# Reading a nanobody interface on a GNAT family N-acetyltransferase

The target, a GNAT family N-acetyltransferase: MDPRIVIHPPSPDDPHGGRRVHYDSAILGLARGESDLREFLRRAGFPGWEDADLEDPGLFRWEGGGPETWSE

The starting nanobody: QVQLQESGGGLVQPGGSLRLSCAASGSGFTILNMGWYRQAPGKQREQVATIYLVGRIIYADSVKGRFTISRDNAKNTVYLQMNSLKPEDTAVYYCNALWVDGGLRYKESWGQGTQVTVSS

This is the structural model for those sequences.
């Protein structure tokens, strides 16, 4: 199964940086760091949001850089 | 903007049932979660039931087994089936939605509230 959470690469079209985060076709928000991503997961109802392994390829698809990079 | 319209409240005897509906008007927004809160006079507003974007459902302990939340995504509507009602369930019930718009700003909407009265 492909992971349903996608973290897009930073874009120059997003002022002040950040990465758009989607669940399937639904936008969850613009994350500027790990804490933002976890908050989006909490708001969308993902169980285990606080401790989720952000590098687990079964849970997350990172397009471009991984969770160490949040801006261009 | 997301606007919420509740319906289905009323007066019912203990042991009875009611079904609340909350329709969210608008399109092009992501609703992250929707649900029901209630507030009795002199008490703090409390969560009753919430359904999240990913399908997770949370109930207050006091309503588990008696209330069921459900969702019709095509209509942006949530329902609260309330069975085995007790006088302690008497409150104004508010629909709530947390959502994000195209500008990626988080917003919260509340309904006007619907009175549920369970009279012994």
């Amino acid at each position: 199964m492909d992971p349903r959470i996608v973290i897009h690469p930073p874009s120059p079209d997003d002022p002040h940086g950040g990465r758009r985060v989607h669940y399937d076709s639904a936008i969850l928000g613009l994350a500027r760091g790990e804490s933002d991503l976890r908050e989006f997961l909490r708001r969308a109802g993902f169980p285990g949001w606080e401790d989720a392994d952000l590098e687990d390829p079964g849970l997350f698809r990172w397009e471009g850089g991984g969770p160490e990079t949040w801006s261009e | 903007q997301v606007q919420l319209q509740e319906s289905g409240g009323g007066l019912v005897q203990p042991g009875g049932s009611l079904r609340l509906s909350c329709a969210a008007s608008g399109s092009g927004f992501t609703i992250l979660n929707m649900g029901w809160y209630r507030q009795a006079p002199g008490k703090q507003r409390e969560q009753v039931a919430t359904i999240y974007l990913v399908g997770r459902i949370i109930y207050a302990d006091s309503v588990k087994g008696r209330f069921t939340i459900s969702r019709d995504n095509a209509k942006n509507t949530v329902y609260l089936q309330m069975n085995s009602l007790k006088p302690e369930d008497t409150a104004v019930y508010y629909c709530n939605a947390l959502w994000v718009d195209g500008g990626l700003r988080y917003k919260e909407s509340w309904g006007q509230g619907t009175q549920v009265t369970v009279s012994s």

The site on the target combines strand residues (Arg20, Tyr23 and Ala26 to Leu30), a helix carrying Phe40, Arg43 and Ala44, and a loop running from Gly45 to Pro47. The binder meets it with three loops, CDR1, CDR2 and CDR3. Numbering is sequential along each chain and follows no antibody scheme.

All structures and binding changes described here are computed, and none has been checked by experiment. Each variant is made from the parent sequence, meaning the best design so far, and is compared with it.

## The binding loops across the strand and helix

Does binding rise after Thr30Ala + Tyr52Leu + Leu53Val + Val100Ala in the binder?

Prediction: No, it is expected to fall sharply. In the parent sequence, Thr30 and Val100 touch target Ile27, with Thr30 also hydrogen bonding to its backbone, while Tyr52 and Leu53 lie around target Ala44. The variant cannot be placed reliably. All four side chains shrink, so lost packing is plausible, but no single substitution can be blamed.

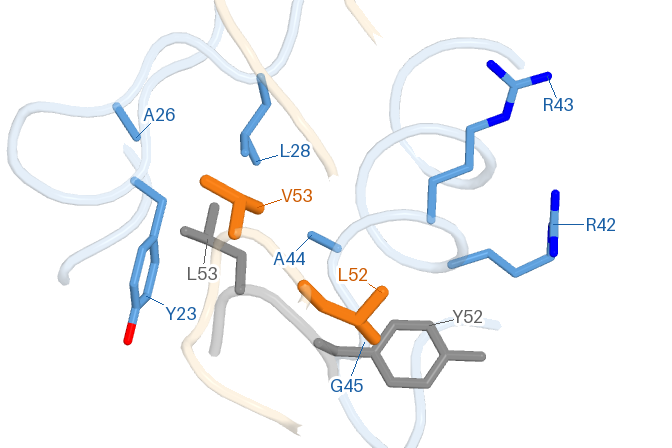
Leu53Val and Tyr52Leu near target Tyr23, Arg43 and Ala44, with old side chains in gray, new ones in orange and target residues in blue. In every panel, a dashed line is a polar contact in that particular model; only those that persist from model to model count as bonds in the text.

Does Val54Tyr make this nanobody a better binder?

Prediction: No, it is modelled as a far worse one. Binder Val54 sits among target Tyr23, Ala44, Gly45 and Phe46 and shares a backbone hydrogen bond with Ala44. With tyrosine, no dependable binding geometry emerges. The ring is probably too large for this spot at the end of the helix.

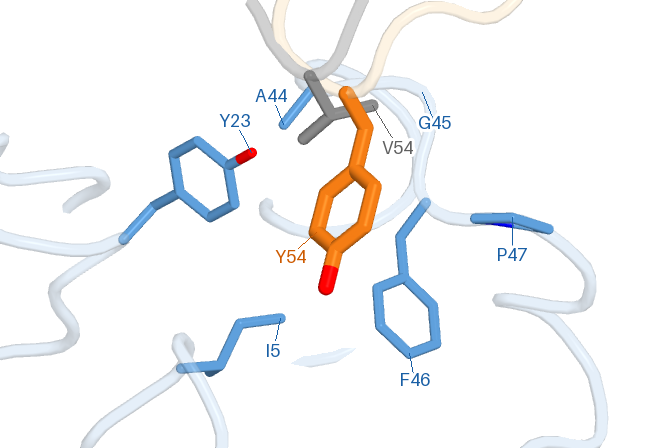
Val54Tyr beside target Tyr23, Ala44, Gly45 and Phe46.

How does Thr30Arg + Leu32Ala + Leu53Phe + Leu104Phe compare with the parent sequence in affinity?

Prediction: Its computed affinity falls far short. Originally, binder Thr30 meets target Ile27, Leu32 meets Leu28 and Arg43, Leu53 meets Tyr23 and Ala44, and Leu104 meets Arg20, Ile27 and Leu30. The new contacts are too uncertain to describe. Enlarging three side chains while trimming another may spoil the fit, though their effects cannot be separated.

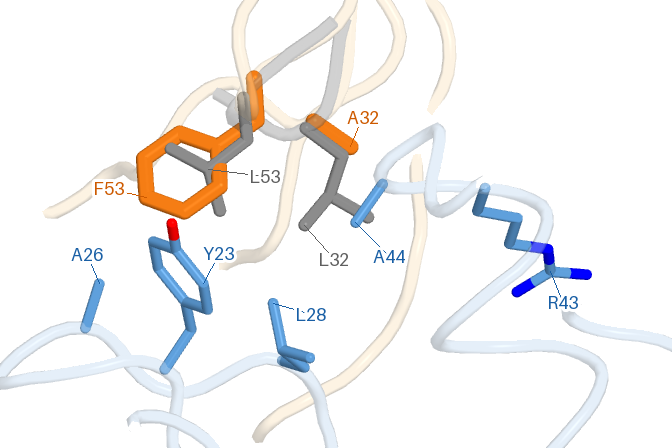
Leu53Phe and Leu32Ala with target Tyr23, Leu28, Arg43 and Ala44.

## CDR1 and CDR3 along the strand

Is Leu32Gln affinity-enhancing, affinity-reducing or neutral?

Prediction: Affinity-enhancing in the model, and this variant becomes the parent sequence. Leu32 in CDR1 rests against target Leu28 and Arg43, whereas glutamine hydrogen bonds to the backbone of target Ile27. Binder Thr30 gives up its own bond to that backbone, and both Thr30 and Leu53 gain contact with target Ala26. The benefit may come from an amide that can reach the strand, from the neighbors' new packing, or from both.

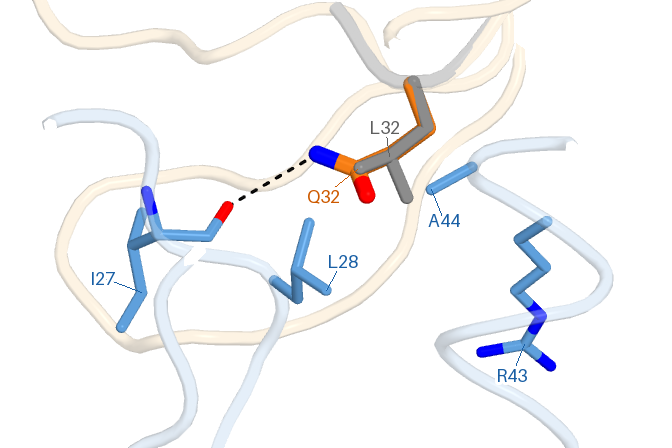
Leu32Gln with target Ile27, Leu28 and Arg43.

If Leu104Glu is made, is the result a stronger or weaker binder?

Prediction: Weaker, as computed. Leu104 in CDR3 lies against target Arg20, Ile27 and Leu30. Glutamate forms a salt bridge with Arg20 and touches Gly29 and Leu30, but loses Ile27. The ion pair apparently does not repay the lost nonpolar contact and the cost of drawing a carboxylate out of water.

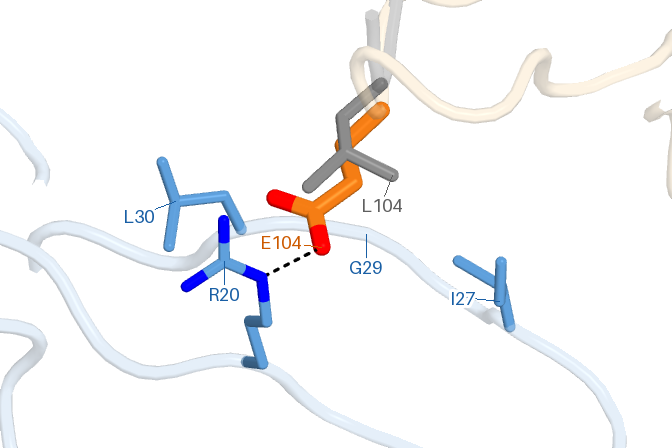
Leu104Glu with target Arg20, Ile27, Gly29 and Leu30.

Does the Gln32Phe variant retain less affinity than the parent sequence?

Prediction: Yes, it is expected to retain less. Phenylalanine trades glutamine's bond to the target Ile27 backbone for contact with Leu28, Arg43 and Ala44. Binder Thr30 regains its bond to Ile27, but Tyr106 loses its bond to target Leu28, Leu53 leaves target Ala26, and Leu104 exchanges target Arg20 for Gly29. The ring seems to win its contacts at the expense of other binder residues.

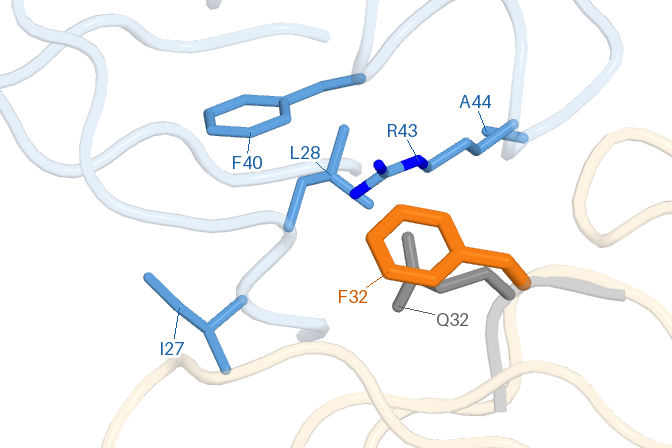
Gln32Phe with target Ile27, Leu28, Arg43 and Ala44.

## The helix and the loop beyond it

Does binding rise after Arg56Pro?

Prediction: No, predicted binding drops steeply. Arg56 in CDR2 lies against target Gly45 and Pro47, and the proline variant has no trustworthy placement. Proline removes a long side chain and restricts the backbone, so it may both lose these contacts and distort CDR2.

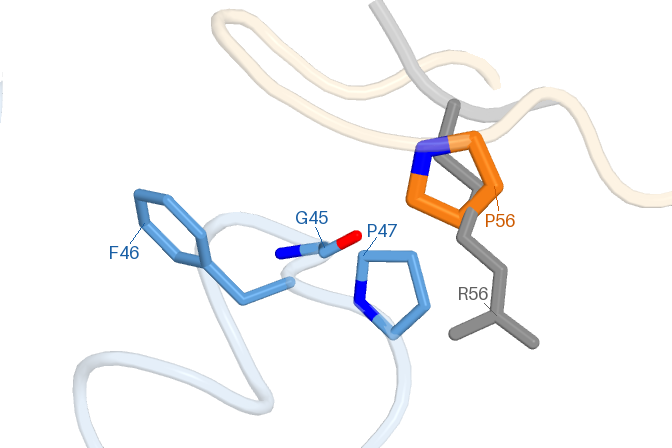
Arg56Pro, overlaid on the earlier design's pose, near target Gly45, Phe46 and Pro47.

Does Tyr106His make the nanobody a better binder?

Prediction: Yes, in the model it does, and His106 joins Gln32 in the parent sequence. Tyr106 in CDR3 hydrogen bonds to the target Leu28 backbone and touches Leu28, Phe40 and Arg43. Histidine keeps that bond and the contacts with Phe40 and Arg43, and adds a hydrogen bond to Arg43, while binder Gln32 takes up contact with Leu28. A compact ring with two nitrogens appears well suited to linking the strand and the helix.

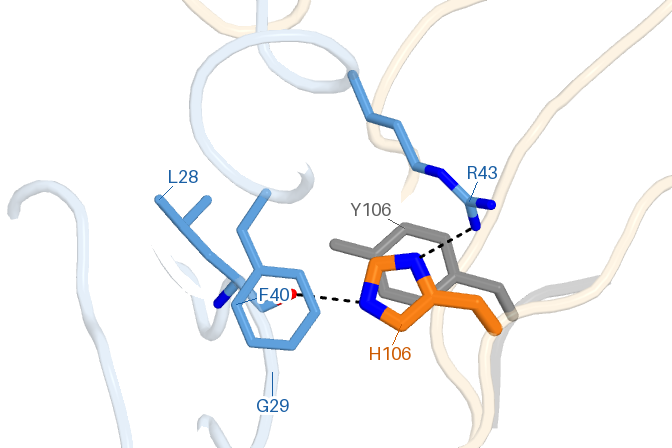
Tyr106His with target Leu28, Phe40 and Arg43.

How does the affinity of the Tyr52Ile variant compare with that of the parent sequence?

Prediction: It is computed to fall far short. Tyr52 in CDR2 spans target Arg43, Ala44 and Gly45, whereas the isoleucine variant finds no convincing binding position. A short, branched side chain probably cannot cover the end of the helix as the broad, flat ring does.

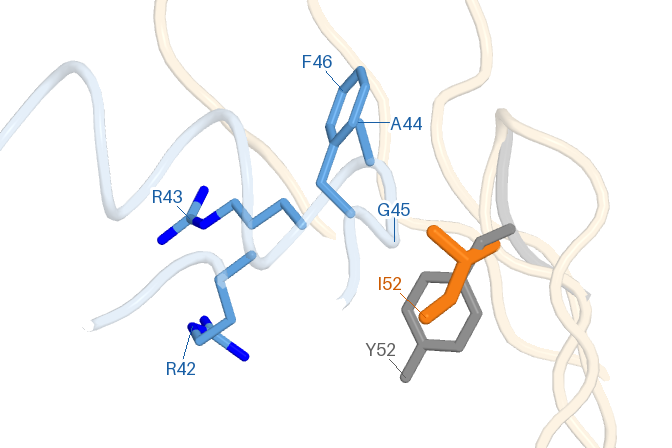
Tyr52Ile, overlaid on the earlier design's pose, near target Arg43, Ala44 and Gly45.

Is Phe29Arg + Gln32Leu + Leu53Ile + Val54Thr affinity-enhancing, affinity-reducing or neutral?

Prediction: Affinity-enhancing as modelled, and all four substitutions enter the parent sequence. Binder position 29 has no stable target contact before or after. Leu32 still touches target Leu28 and Arg43 but lacks glutamine's bond to Ile27, whose backbone bonds to binder Thr30 again. Ile53 keeps target Tyr23 and Ala44, losing Ala26 and the backbone bond to Ala44. Elsewhere, binder Val100 gains contact with target Leu28, and His106 stops packing against target Arg43.

Thr54 is close to valine in size, keeps most of its contacts, and adds hydrogen bonds to the backbone of target Ala44 and Gly45. That is an attractive explanation, but no variant isolates it. Nor does this result show that leucine beats glutamine at position 32.

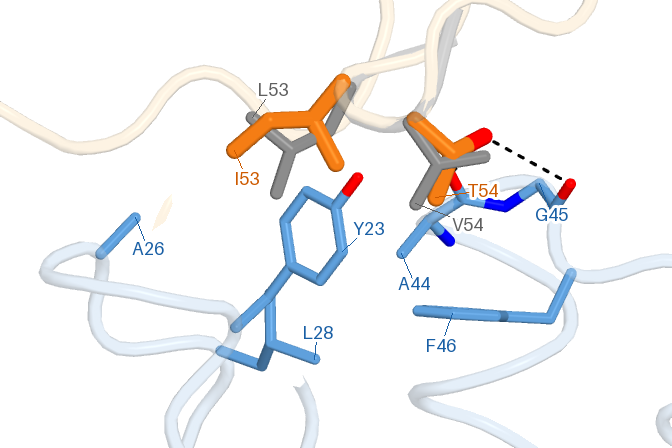
Val54Thr and Leu53Ile with target Tyr23, Ala44, Gly45 and Phe46.

## Around target Arg43 and Ile27

If Asn33Gln is made, is the binder stronger or weaker?

Prediction: Neither; expected binding is comparable, and the parent sequence keeps Asn33. Both amides at this CDR1 position hydrogen bond to the backbone of target Arg43. The extra methylene seems to be accommodated without adding anything.

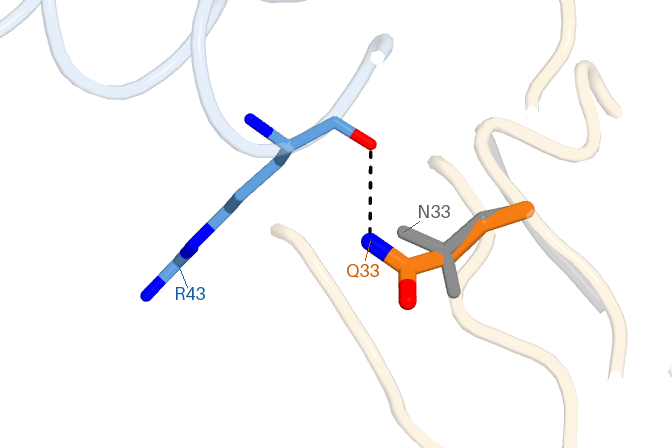
Asn33Gln beside target Arg43.

Does the Thr30Ser variant retain less affinity than the parent sequence?

Prediction: No, its modelled affinity is about the same, and Thr30 stays. Serine preserves the hydrogen bond to the target Ile27 backbone but loses threonine's packing there. Binder Arg29 now touches Ile27, while also approaching the like charge of target Arg20. These differences may be minor or may cancel.

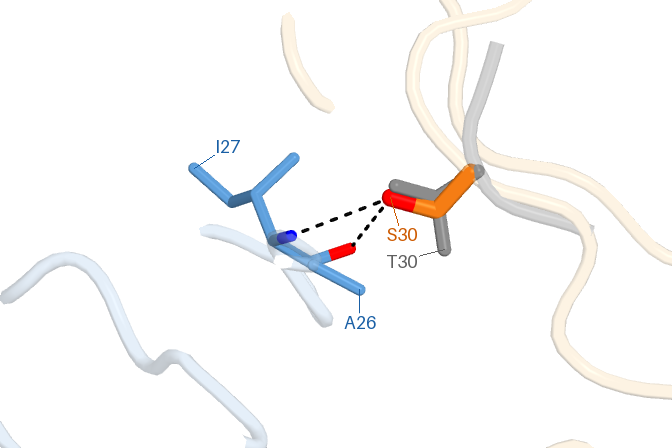
Thr30Ser beside target Ala26 and Ile27.

Does binding rise after Leu98Trp?

Prediction: No, computed binding stays essentially flat, so Leu98 is kept. Either side chain at this CDR3 position rests on target Arg43, and with tryptophan, binder His106 also packs against that arginine. There seems to be room for the larger ring, but it reaches no new partner.

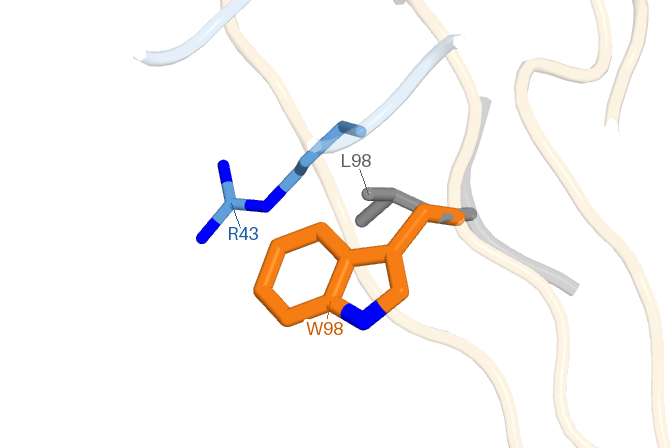
Leu98Trp beside target Arg43.

Does Val100Asn make the nanobody a better binder?

Prediction: No, it is predicted to be a worse one. Val100 in CDR3 touches target Leu28, while asparagine hydrogen bonds to the backbone of Ile27 and Leu28. Meanwhile, binder Thr30 loses both its bond and its packing with Ile27, and binder Leu32 loses Leu28. The new bonds probably fail to offset the nonpolar contact given up along the strand.

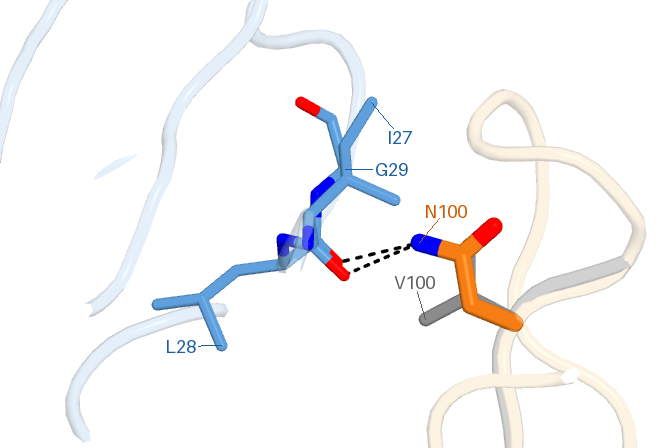
Val100Asn with target Ile27, Leu28 and Gly29.

## Between the strand and the helix

How does Thr30Glu + Leu32Phe + Asn33Tyr + Thr54Ser compare with the parent sequence in affinity?

Prediction: It is expected to fall well below, by a large margin. In the parent sequence, Thr30, Asn33 and Thr54 all bond to target backbone, and Leu32 touches target Leu28 and Arg43. The variant yields no reliable complex. Phenylalanine at position 32 also fares poorly as a replacement for glutamine, but any of the four substitutions could contribute here.

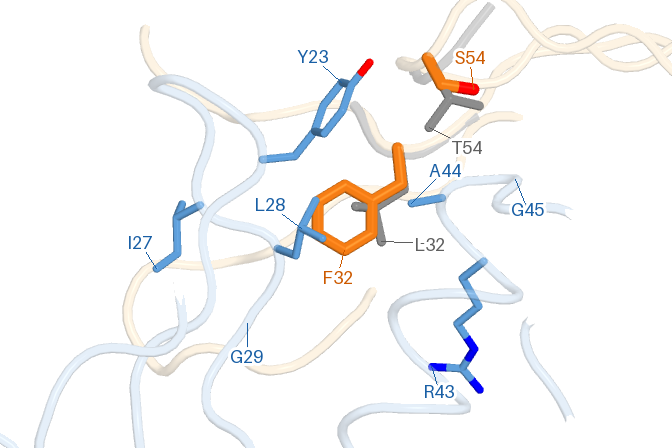
Thr54Ser and Leu32Phe, overlaid on the earlier design's pose, near target Tyr23, Leu28, Arg43 and Ala44.

Is His106Trp affinity-enhancing, affinity-reducing or neutral?

Prediction: Strongly affinity-reducing in the model. Tryptophan keeps the bond to the target Leu28 backbone and the contact with Phe40, and adds packing against Glu39 and Arg43, while binder Thr54 gains contact with target Ala44. Histidine's hydrogen bond to Arg43 disappears. That loss and the added bulk may matter, although the contacts alone do not explain so large a drop.

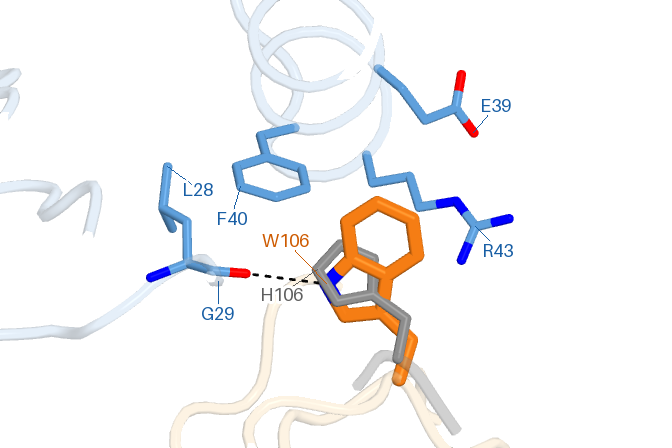
His106Trp with target Leu28, Glu39, Phe40 and Arg43.

## The whole interface

The best design overall carries Phe29Arg + Leu53Ile + Val54Thr + Tyr106His, with position 32 back at its original leucine. It is predicted to bind far better than the starting nanobody, and its interface is modelled with confidence.

Its sequence: QVQLQESGGGLVQPGGSLRLSCAASGSGRTILNMGWYRQAPGKQREQVATIYITGRIIYADSVKGRFTISRDNAKNTVYLQMNSLKPEDTAVYYCNALWVDGGLRHKESWGQGTQVTVSS

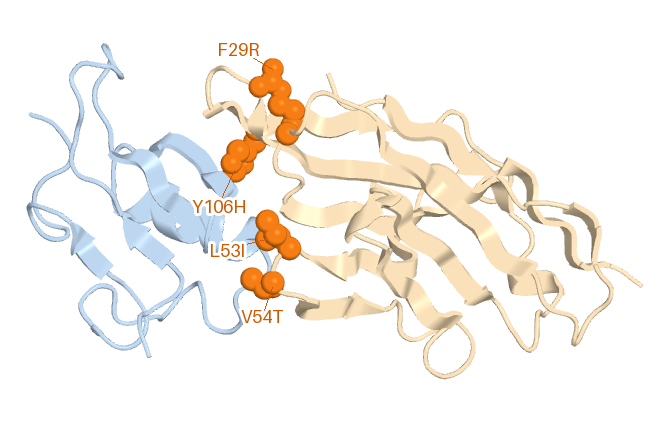
The final complex, with the target in pale blue, the binder in pale orange and side chains that differ from the start as orange spheres.

The predictions favor a binder that hydrogen bonds to the target's backbone while preserving the packing around those bonds. In CDR2, that means an aromatic Tyr52 over target Arg43 to Gly45, an aliphatic residue at 53 against target Tyr23, a small residue such as threonine at 54, and Arg56 beside target Gly45. In CDR3, they favor nonpolar Val100 and Leu104 on the strand, with histidine at 106 bonding to both target Leu28 and Arg43.

There is more latitude elsewhere in the binder: threonine or serine at 30, glutamine or leucine at 32, either amide at 33, and leucine or tryptophan at 98. The predictions disfavor phenylalanine at 32, isoleucine at 52, tyrosine at 54, proline at 56 and tryptophan at 106. They also disfavor giving up nonpolar contact at 100 or 104, even in exchange for new hydrogen bonds or a salt bridge.